The starting design is a helical minibinder of 88 residues that lays its third and fourth helices against a DUF3168 domain-containing protein from Pseudomonadota. Every structure and effect described here is computed, with nothing measured in a laboratory.

Target sequence: MRAGRKLRVMVIARIEAAVPALAGRVYDRPTEKAAAPYAALGPSDWRPDDAECIAGRVISLQIDVWEKTESKGALEDLTDDVAACLKGWADTDALTMHPIEIALVRVMDDPDPDWVHGVVQIEVEAEE

Starting binder: SVFAELGGNFASAEEMYDIFARLITEEFNRYKAGEVSREELVLFLQEGRSYFINYSELMQKKQGKPEEYEEKLREMWELIREIYKAIR

Modelled complex:
């Protein structure tokens, strides 16, 4: 299993285990069928890690957290919880990786007025 | 996804915005022509926004011009919001 796919599986499992409100509610892609609240994995990419002596890559992954506009405070809490459960976490049995770094946490109103949107972007130095 | 295939390497914030705005406007035009459903357009917009945010952060780190990318993020927000008003 490629490191990027392994990371997505690990992150889904970690969030669902650590954030009770999102148990069974973390999807690998956006879906209109999900009831609020939910999270969806968004963009992922990778780049060579030229800052290290050992060949590796930095994998970037975005997690999108969604909630109804009337529950913006709950969204802020959920977005913080997602970031907190990933910050410094690693599962080196599944992937040769450094602890996860949080690159961005942002909460914003969505252009769709019925929703509010949280973004957690993580970076992971990993070997394949 | 059409957004993933872009690869996150753009000459400028303006180029990144223009490419995304074209893709989004083309999909909105397909919706108006009855070629895609409202639900399909909404998912496309959610995906496009996610990629725009992600690529903006990558480009800010690479180019060191955060104000240009934040300005284009606001412009992208306004474009998408006008589309949501139109399909409500």
């Amino acid at each position: 299993m490629r490191a990027g796919r392994k990371l997505r599986v690990m992150v889904i499992a970690r969030i669902e285990a650590a954030v009770p409100a999102l148990a069974g509610r973390v999807y690998d892609r956006p879906t209109e069928k999900a009831a609020a609240p939910y999270a969806a994995l968004g963009p992922s990419d990778w780049r060579p890690d030229d800052a290290e002596c050992i060949a590796g890559r930095v994998i970037s992954l975005q997690i999108d957290v969604w909630e109804k506009t009337e529950s913006k405070g709950a969204l802020e809490d959920l977005t913080d919880d997602v970031a907190a459960c990933l910050k410094g976490w690693a599962d080196t049995d599944a992937l040769t990786m450094h602890p996860i770094e949080i690159a961005l946490v942002r909460v914003m109103d969505d252009p769709d007025p019925d929703w509010v949107h949280g973004v957690v972007q993580i970076e992971v130095e990993a070997e394949e | 996804s059409v957004f993933a295939e872009l690869g996150g390497n753009f000459a400028s914030a303006e180029e990144m915005y223009d490419i995304f705005a074209r893709l989004i406007t083309e999909e909105f035009n397909r919706y108006k022509a009855g070629e895609v459903s409202r639900e399909e357009l909404v998912l496309f917009l959610q995906e496009g926004r996610s990629y725009f945010i992600n690529y903006s952060e990558l480009m800010q780190k690479k180019q060191g011009k955060p104000e240009e990318y934040e300005e284009k993020l606001r412009e992208m927000w306004e474009l998408i919001r006008e589309i949501y008003k139109a399909i409500r």

Helix 3 crosses the target's strands. Its S50 hydrogen-bonds to target Q62 and D64, its Y51 and N54 rest on target P43, and its I53 meets target M108 and V119. From helix 4, binder W77, I80 and Y84 gather around P111 in a target loop, while binder E57 and E70 form salt bridges with target R106. Each mutant is built on and compared with the reference, the best design so far, beginning with this one.

## Mutant 1: Y51S

The predicted effect of Y51S is strongly unfavorable for binding. In the reference, this helix 3 tyrosine lies against target P43, whereas the mutant cannot be placed reliably on the target. Aromatic rings pair well with proline, and serine is probably too small to supply that surface.

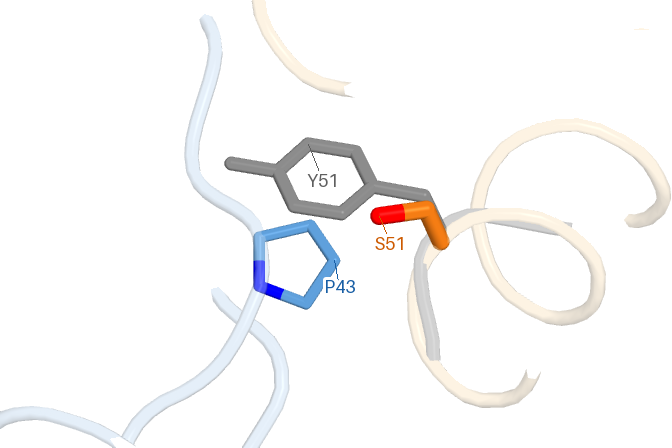
Y51S, overlaid on the reference pose near target P43, with the old side chain gray, the new one orange and target residues blue. In every panel, a dashed line is a polar contact in that particular model; the text counts only contacts that most of the models share.

## Mutant 2: S50P

Introduce S50P and the result is a decline in modelled binding. The serine hydrogen-bonds to target D64 and, through its backbone, to target Q62. The mutant's position is uncertain, but proline lacks both the hydroxyl and the backbone NH, so it may sacrifice polar bonding and distort helix 3.

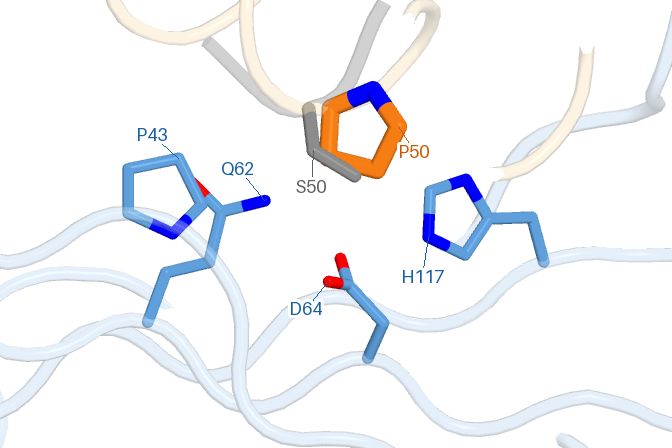
S50P with target P43, Q62, D64 and H117.

## Mutant 3: N54Y+W77Y

The N54Y+W77Y mutant's engagement with the target is expected to fade sharply. Binder N54 originally touches target P43, and binder W77 spans target M108 and P111. One side chain grows as the other shrinks, and with no dependable model of the new complex, the loss cannot be assigned to either.

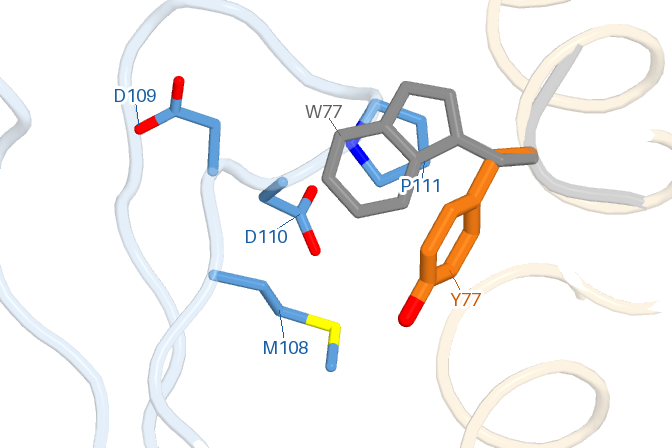
W77Y, overlaid on the reference pose beside target M108, D109, D110 and P111.

## Mutant 4: E39L+L58V

For E39L+L58V, the prediction is reduced binding. These helix 3 positions are peripheral: E39 grazes target E32, and L58 grazes target D45. Such faint contacts do not explain the decline, and the mutant has no well-defined placement to inspect. Valine's lower preference for helices could contribute.

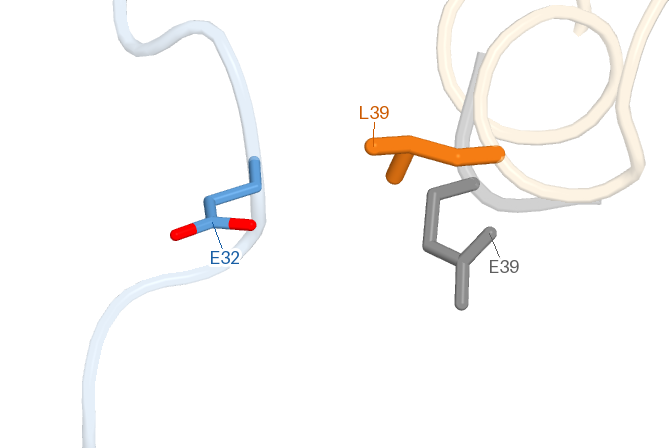
E39L beside target E32.

## Mutant 5: E39A

The computed effect of E39A is neutral for binding. Alanine gives up the glutamate's marginal contact with target E32, a residue of like charge that presumably offers it little. The preceding decline therefore seems to arise from L58V or from leucine specifically at position 39. The reference is unchanged.

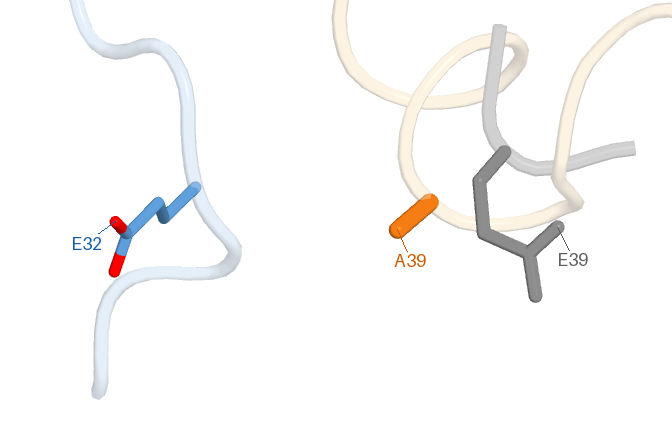
E39A beside target E32.

## Mutant 6: N54Y+W77H

Introducing N54Y+W77H brings a steep decline in predicted binding. No trustworthy arrangement emerges to show what becomes of the contacts with target P43, M108 and P111. Histidine, like tyrosine, offers less surface than tryptophan, but both double mutants also carry N54Y, so the cause remains ambiguous.

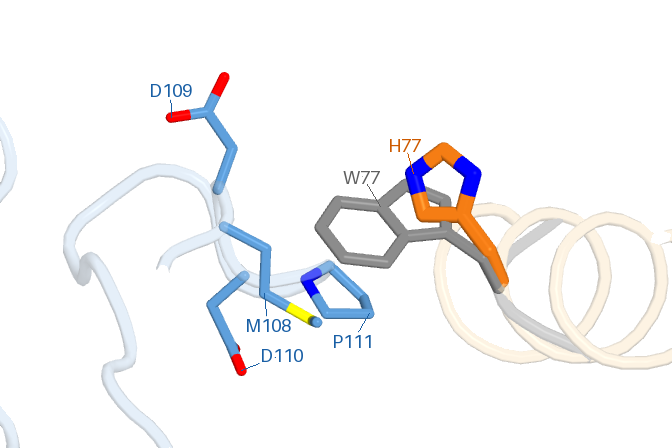
W77H, overlaid on the reference pose near target M108, D109, D110 and P111.

## Mutant 7: Y51Q

With Y51Q, modelled engagement fades. Glutamine replaces the ring that rests on target P43, and the binder's placement again becomes uncertain. The loss is milder than with serine, which suggests that a longer side chain compensates in part without matching an aromatic face.

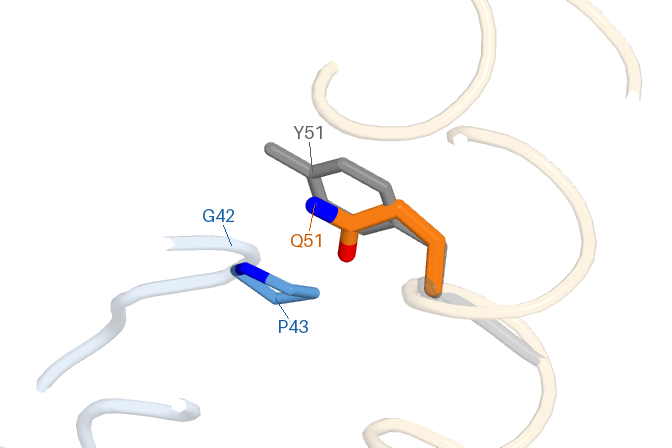
Y51Q, overlaid on the reference pose by target G42 and P43.

## Mutant 8: W77H

W77H alone is predicted to reduce binding greatly. The tryptophan covers target M108 and P111, and the mutant finds no convincing fit. Its smaller, more polar ring probably cannot cover this nonpolar patch. The mutation is sufficient to account for the loss seen with N54Y+W77H.

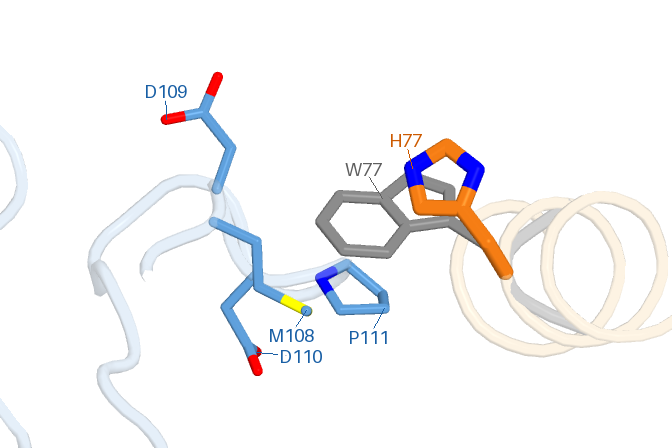
W77H on the reference pose, with the target segment from M108 to P111.

## Mutant 9: N54Y

The predicted effect of N54Y alone is strongly favorable for binding. Where asparagine touches only target P43, tyrosine extends across the strands to S60 and Q62 as well. Elsewhere, binder L73 gains contact with target M108, and binder K61 loses its salt bridge to target E123.

A broad ring with a polar tip plausibly suits this mixture of proline and polar side chains. The result also points to the replacement of W77 as the liability in both earlier pairings. N54Y is carried forward in the new reference.

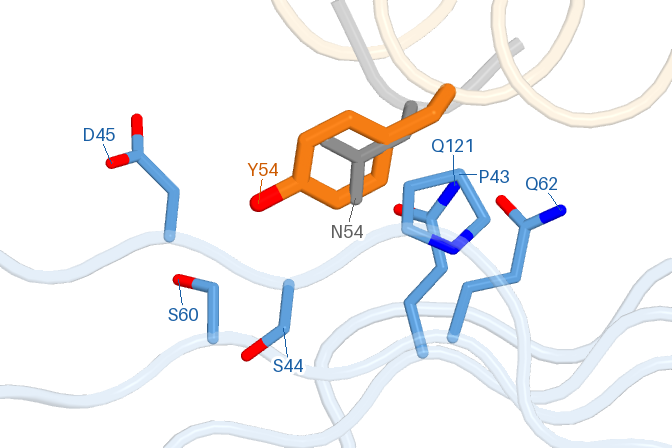
N54Y among target P43, S44, D45, S60, Q62 and Q121.

## Mutant 10: Q60K+R81K

Introduce Q60K+R81K and there is no appreciable shift in computed binding. Binder Q60 has no consistent partner, and its replacement puts a positive charge near target R106. At binder position 81, lysine skims target P111 much as arginine does. Binder R49 and S50 trade some packing for hydrogen bonds, and neither mutation is retained from this mutant.

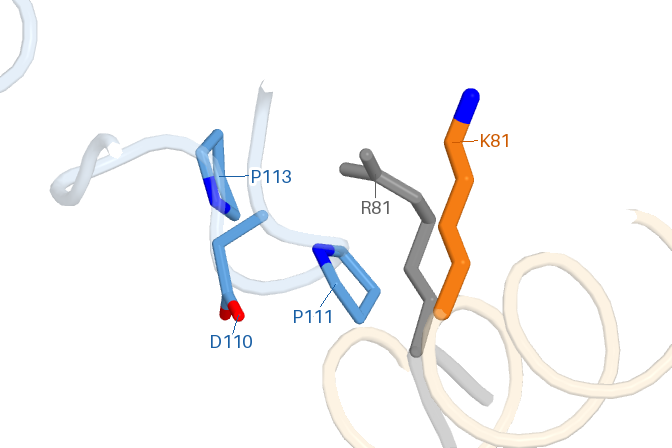
R81K near target D110, P111 and P113.

## Mutant 11: L43V+Q60K

The L43V+Q60K mutant's engagement is expected to intensify. On helix 3, leucine contacts target loop residues P30 and T31, whereas the shorter valine meets T31 and E32. Binder K60 again sits near the like charge of target R106, which offers no obvious benefit. A better fit of valine against the loop is the likelier explanation, although L43V is not examined alone. Both mutations enter the reference.

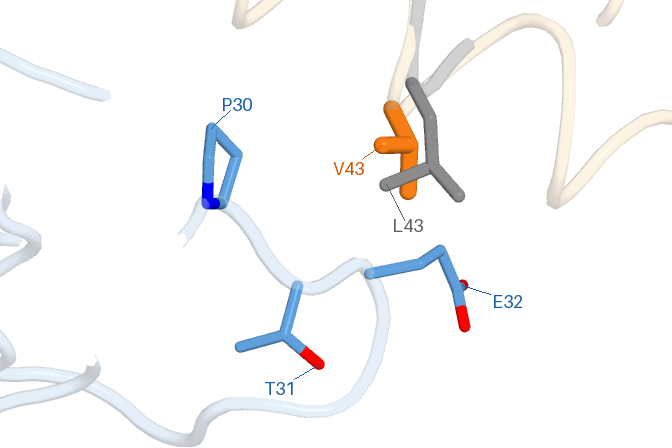
L43V against target P30, T31 and E32.

## Mutant 12: I80L+R81L

For I80L+R81L, the prediction is weaker binding. On helix 4, L80 preserves the contact with target P111, but L81 only brushes that proline, against which R81 rests in the current reference. Among other shifts, binder I53 loses target V119, and binder Y54 loses a hydrogen bond to target D45. The pair may alter how the whole binder sits, though neither mutation can be singled out.

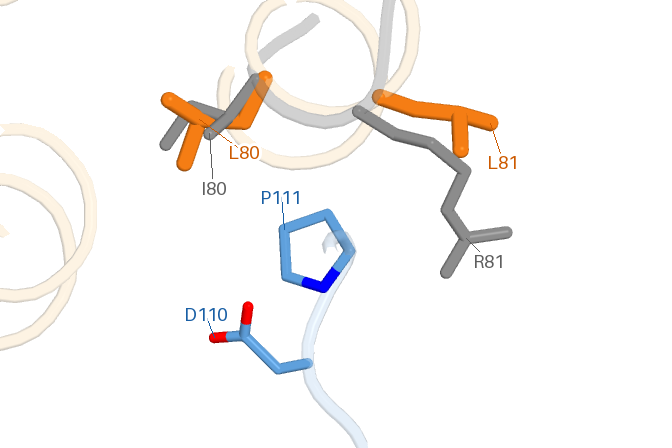
I80L+R81L beside target D110 and P111.

## Mutant 13: Q46G+R81M

The modelled effect of Q46G+R81M is strongly unfavorable for binding. In the reference, binder Q46 lies against target P30 and hydrogen-bonds to target Y38. Glycine keeps neither contact, while methionine at binder position 81 still reaches target P111. Suspicion thus falls on Q46G, which could also loosen helix 3, but the mutations are not separated.

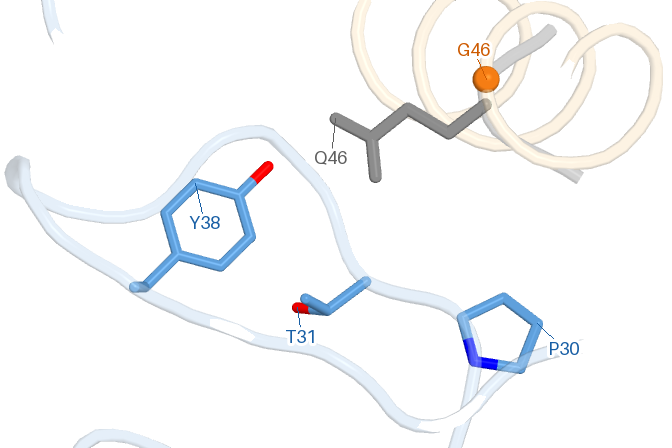
Q46G with target P30, T31 and Y38.

## Mutant 14: V42H

Introducing V42H leaves predicted binding about where it was. This helix 3 residue exchanges contact with target E32 for a light touch on target D112 and W115. The position appears to lie at a tolerant edge of the interface, and the reference keeps valine.

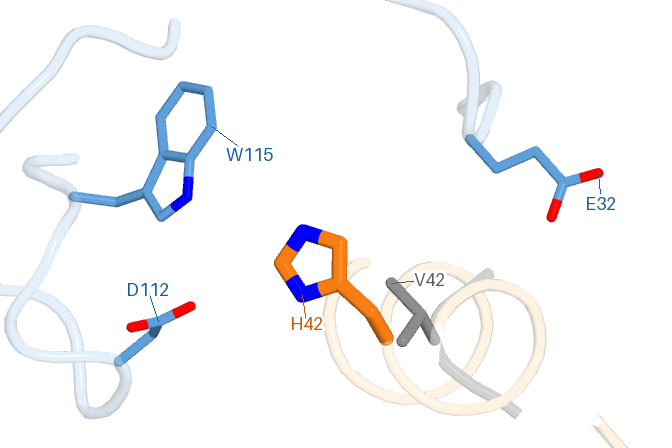
V42H with target E32, D112 and W115.

## Mutant 15: E70R

With E70R, computed engagement weakens. The helix 4 glutamate forms a salt bridge with target R106, whereas arginine finds no lasting partner. Reversing the charge removes an attraction and may add repulsion, a reasonable explanation for the decline.

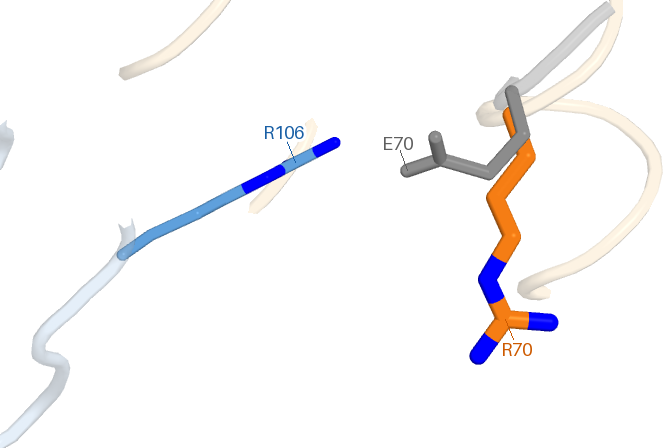
E70R near target R106.

## Mutant 16: E57M+R81F

E57M+R81F is predicted to reduce binding greatly. Methionine preserves the contacts of binder E57 with target L104 and Q121 but cannot form its salt bridge to R106. At binder position 81, contact moves from target P111 to P113. The lost charge pair is a plausible cause, in keeping with E70R, although phenylalanine may contribute.

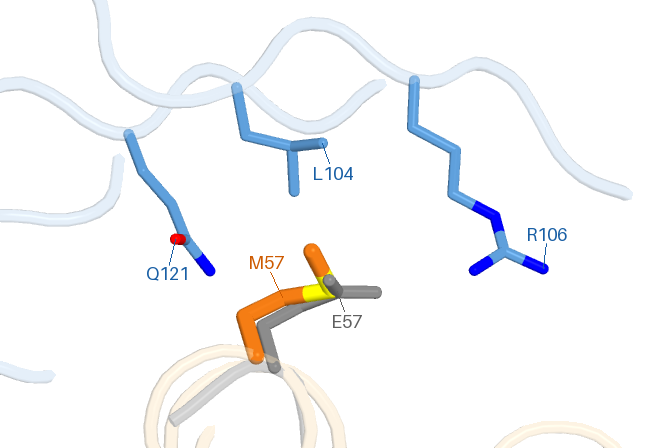
E57M with target L104, R106 and Q121.

## Mutant 17: Q46R

The computed effect of Q46R is favorable for binding. Arginine keeps the hydrogen bond to target Y38 and lies against target W66 in place of P30. Its flat, positively charged end suits an aromatic neighbor, which may explain the gain. New hydrogen bonds also join binder S50 to target Q62 and binder R81 to the backbone of target P111. Q46R joins the reference.

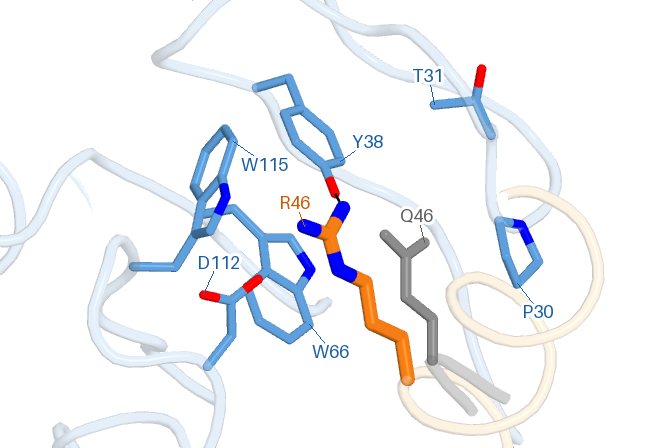
Q46R among target P30, T31, Y38, W66, D112 and W115.

## Mutant 18: R81Y

Introduce R81Y and modelled binding shows essentially no shift. Tyrosine stays against target P111 but gives up the hydrogen bond to its backbone, so that bond seems dispensable or compensated. This tolerance hints that the partner mutations drive the losses in mutants 12, 13 and 16, though those place different residues at position 81. The reference keeps arginine.

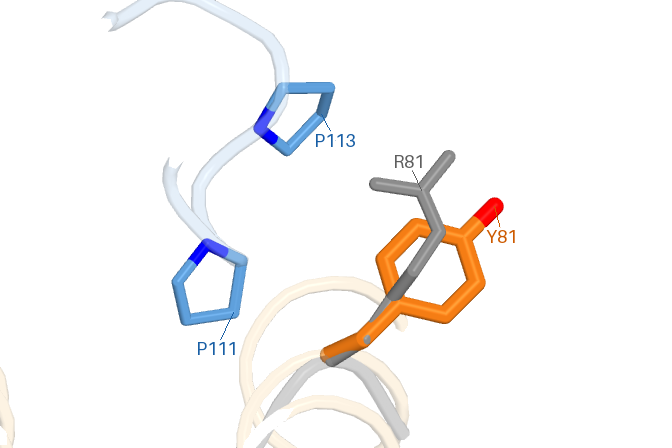
R81Y beside target P111 and P113.

## What this target wants from a binder

The best design of the series carries L43V+Q46R+N54Y+Q60K. Its interface is modelled with confidence, and it is predicted to bind far better than the starting design.

Final binder: SVFAELGGNFASAEEMYDIFARLITEEFNRYKAGEVSREELVVFLREGRSYFIYYSELMKKKQGKPEEYEEKLREMWELIREIYKAIR

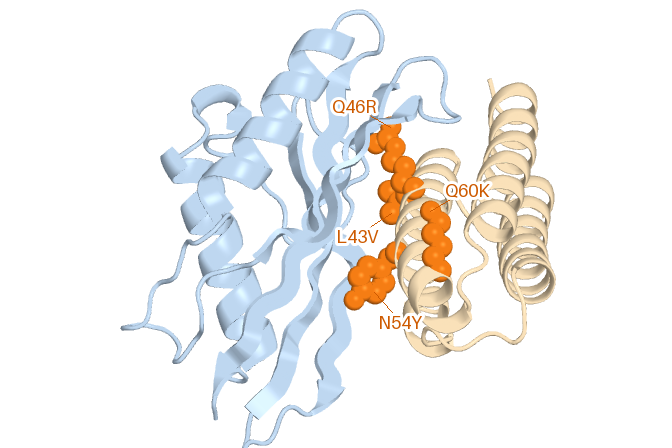
The whole final complex, with the target pale blue, the binder pale orange and the side chains that differ from the start as orange spheres.

The predictions favor large aromatic side chains over the target's prolines: tyrosines at binder positions 51 and 54 around target P43, and tryptophan at binder position 77 against target P111. In the final model, binder Y54 also reaches target S60 and Q62 and hydrogen-bonds to D45. Binder I53, I80 and Y84 add packing, and binder R49 pairs with target D110, although their individual contributions are untested.

Around this core, the models prefer matched polar chemistry. Binder S50 supplies hydrogen bonds to target Q62 and D64, binder R46 engages target Y38 and W66, and binder E57 and E70 complement target R106. Compact valine appears to suit binder position 43 beside target T31, with the caveat that its gain comes together with Q60K.

The same predictions argue against smaller side chains at binder positions 51 and 77, proline at 50 and a positive charge at 70. Less directly, they disfavor glycine at 46 and loss of the acid at 57. Binder positions 39, 42 and 81 accept some substitutions with little computed effect and appear to offer the most room for variation.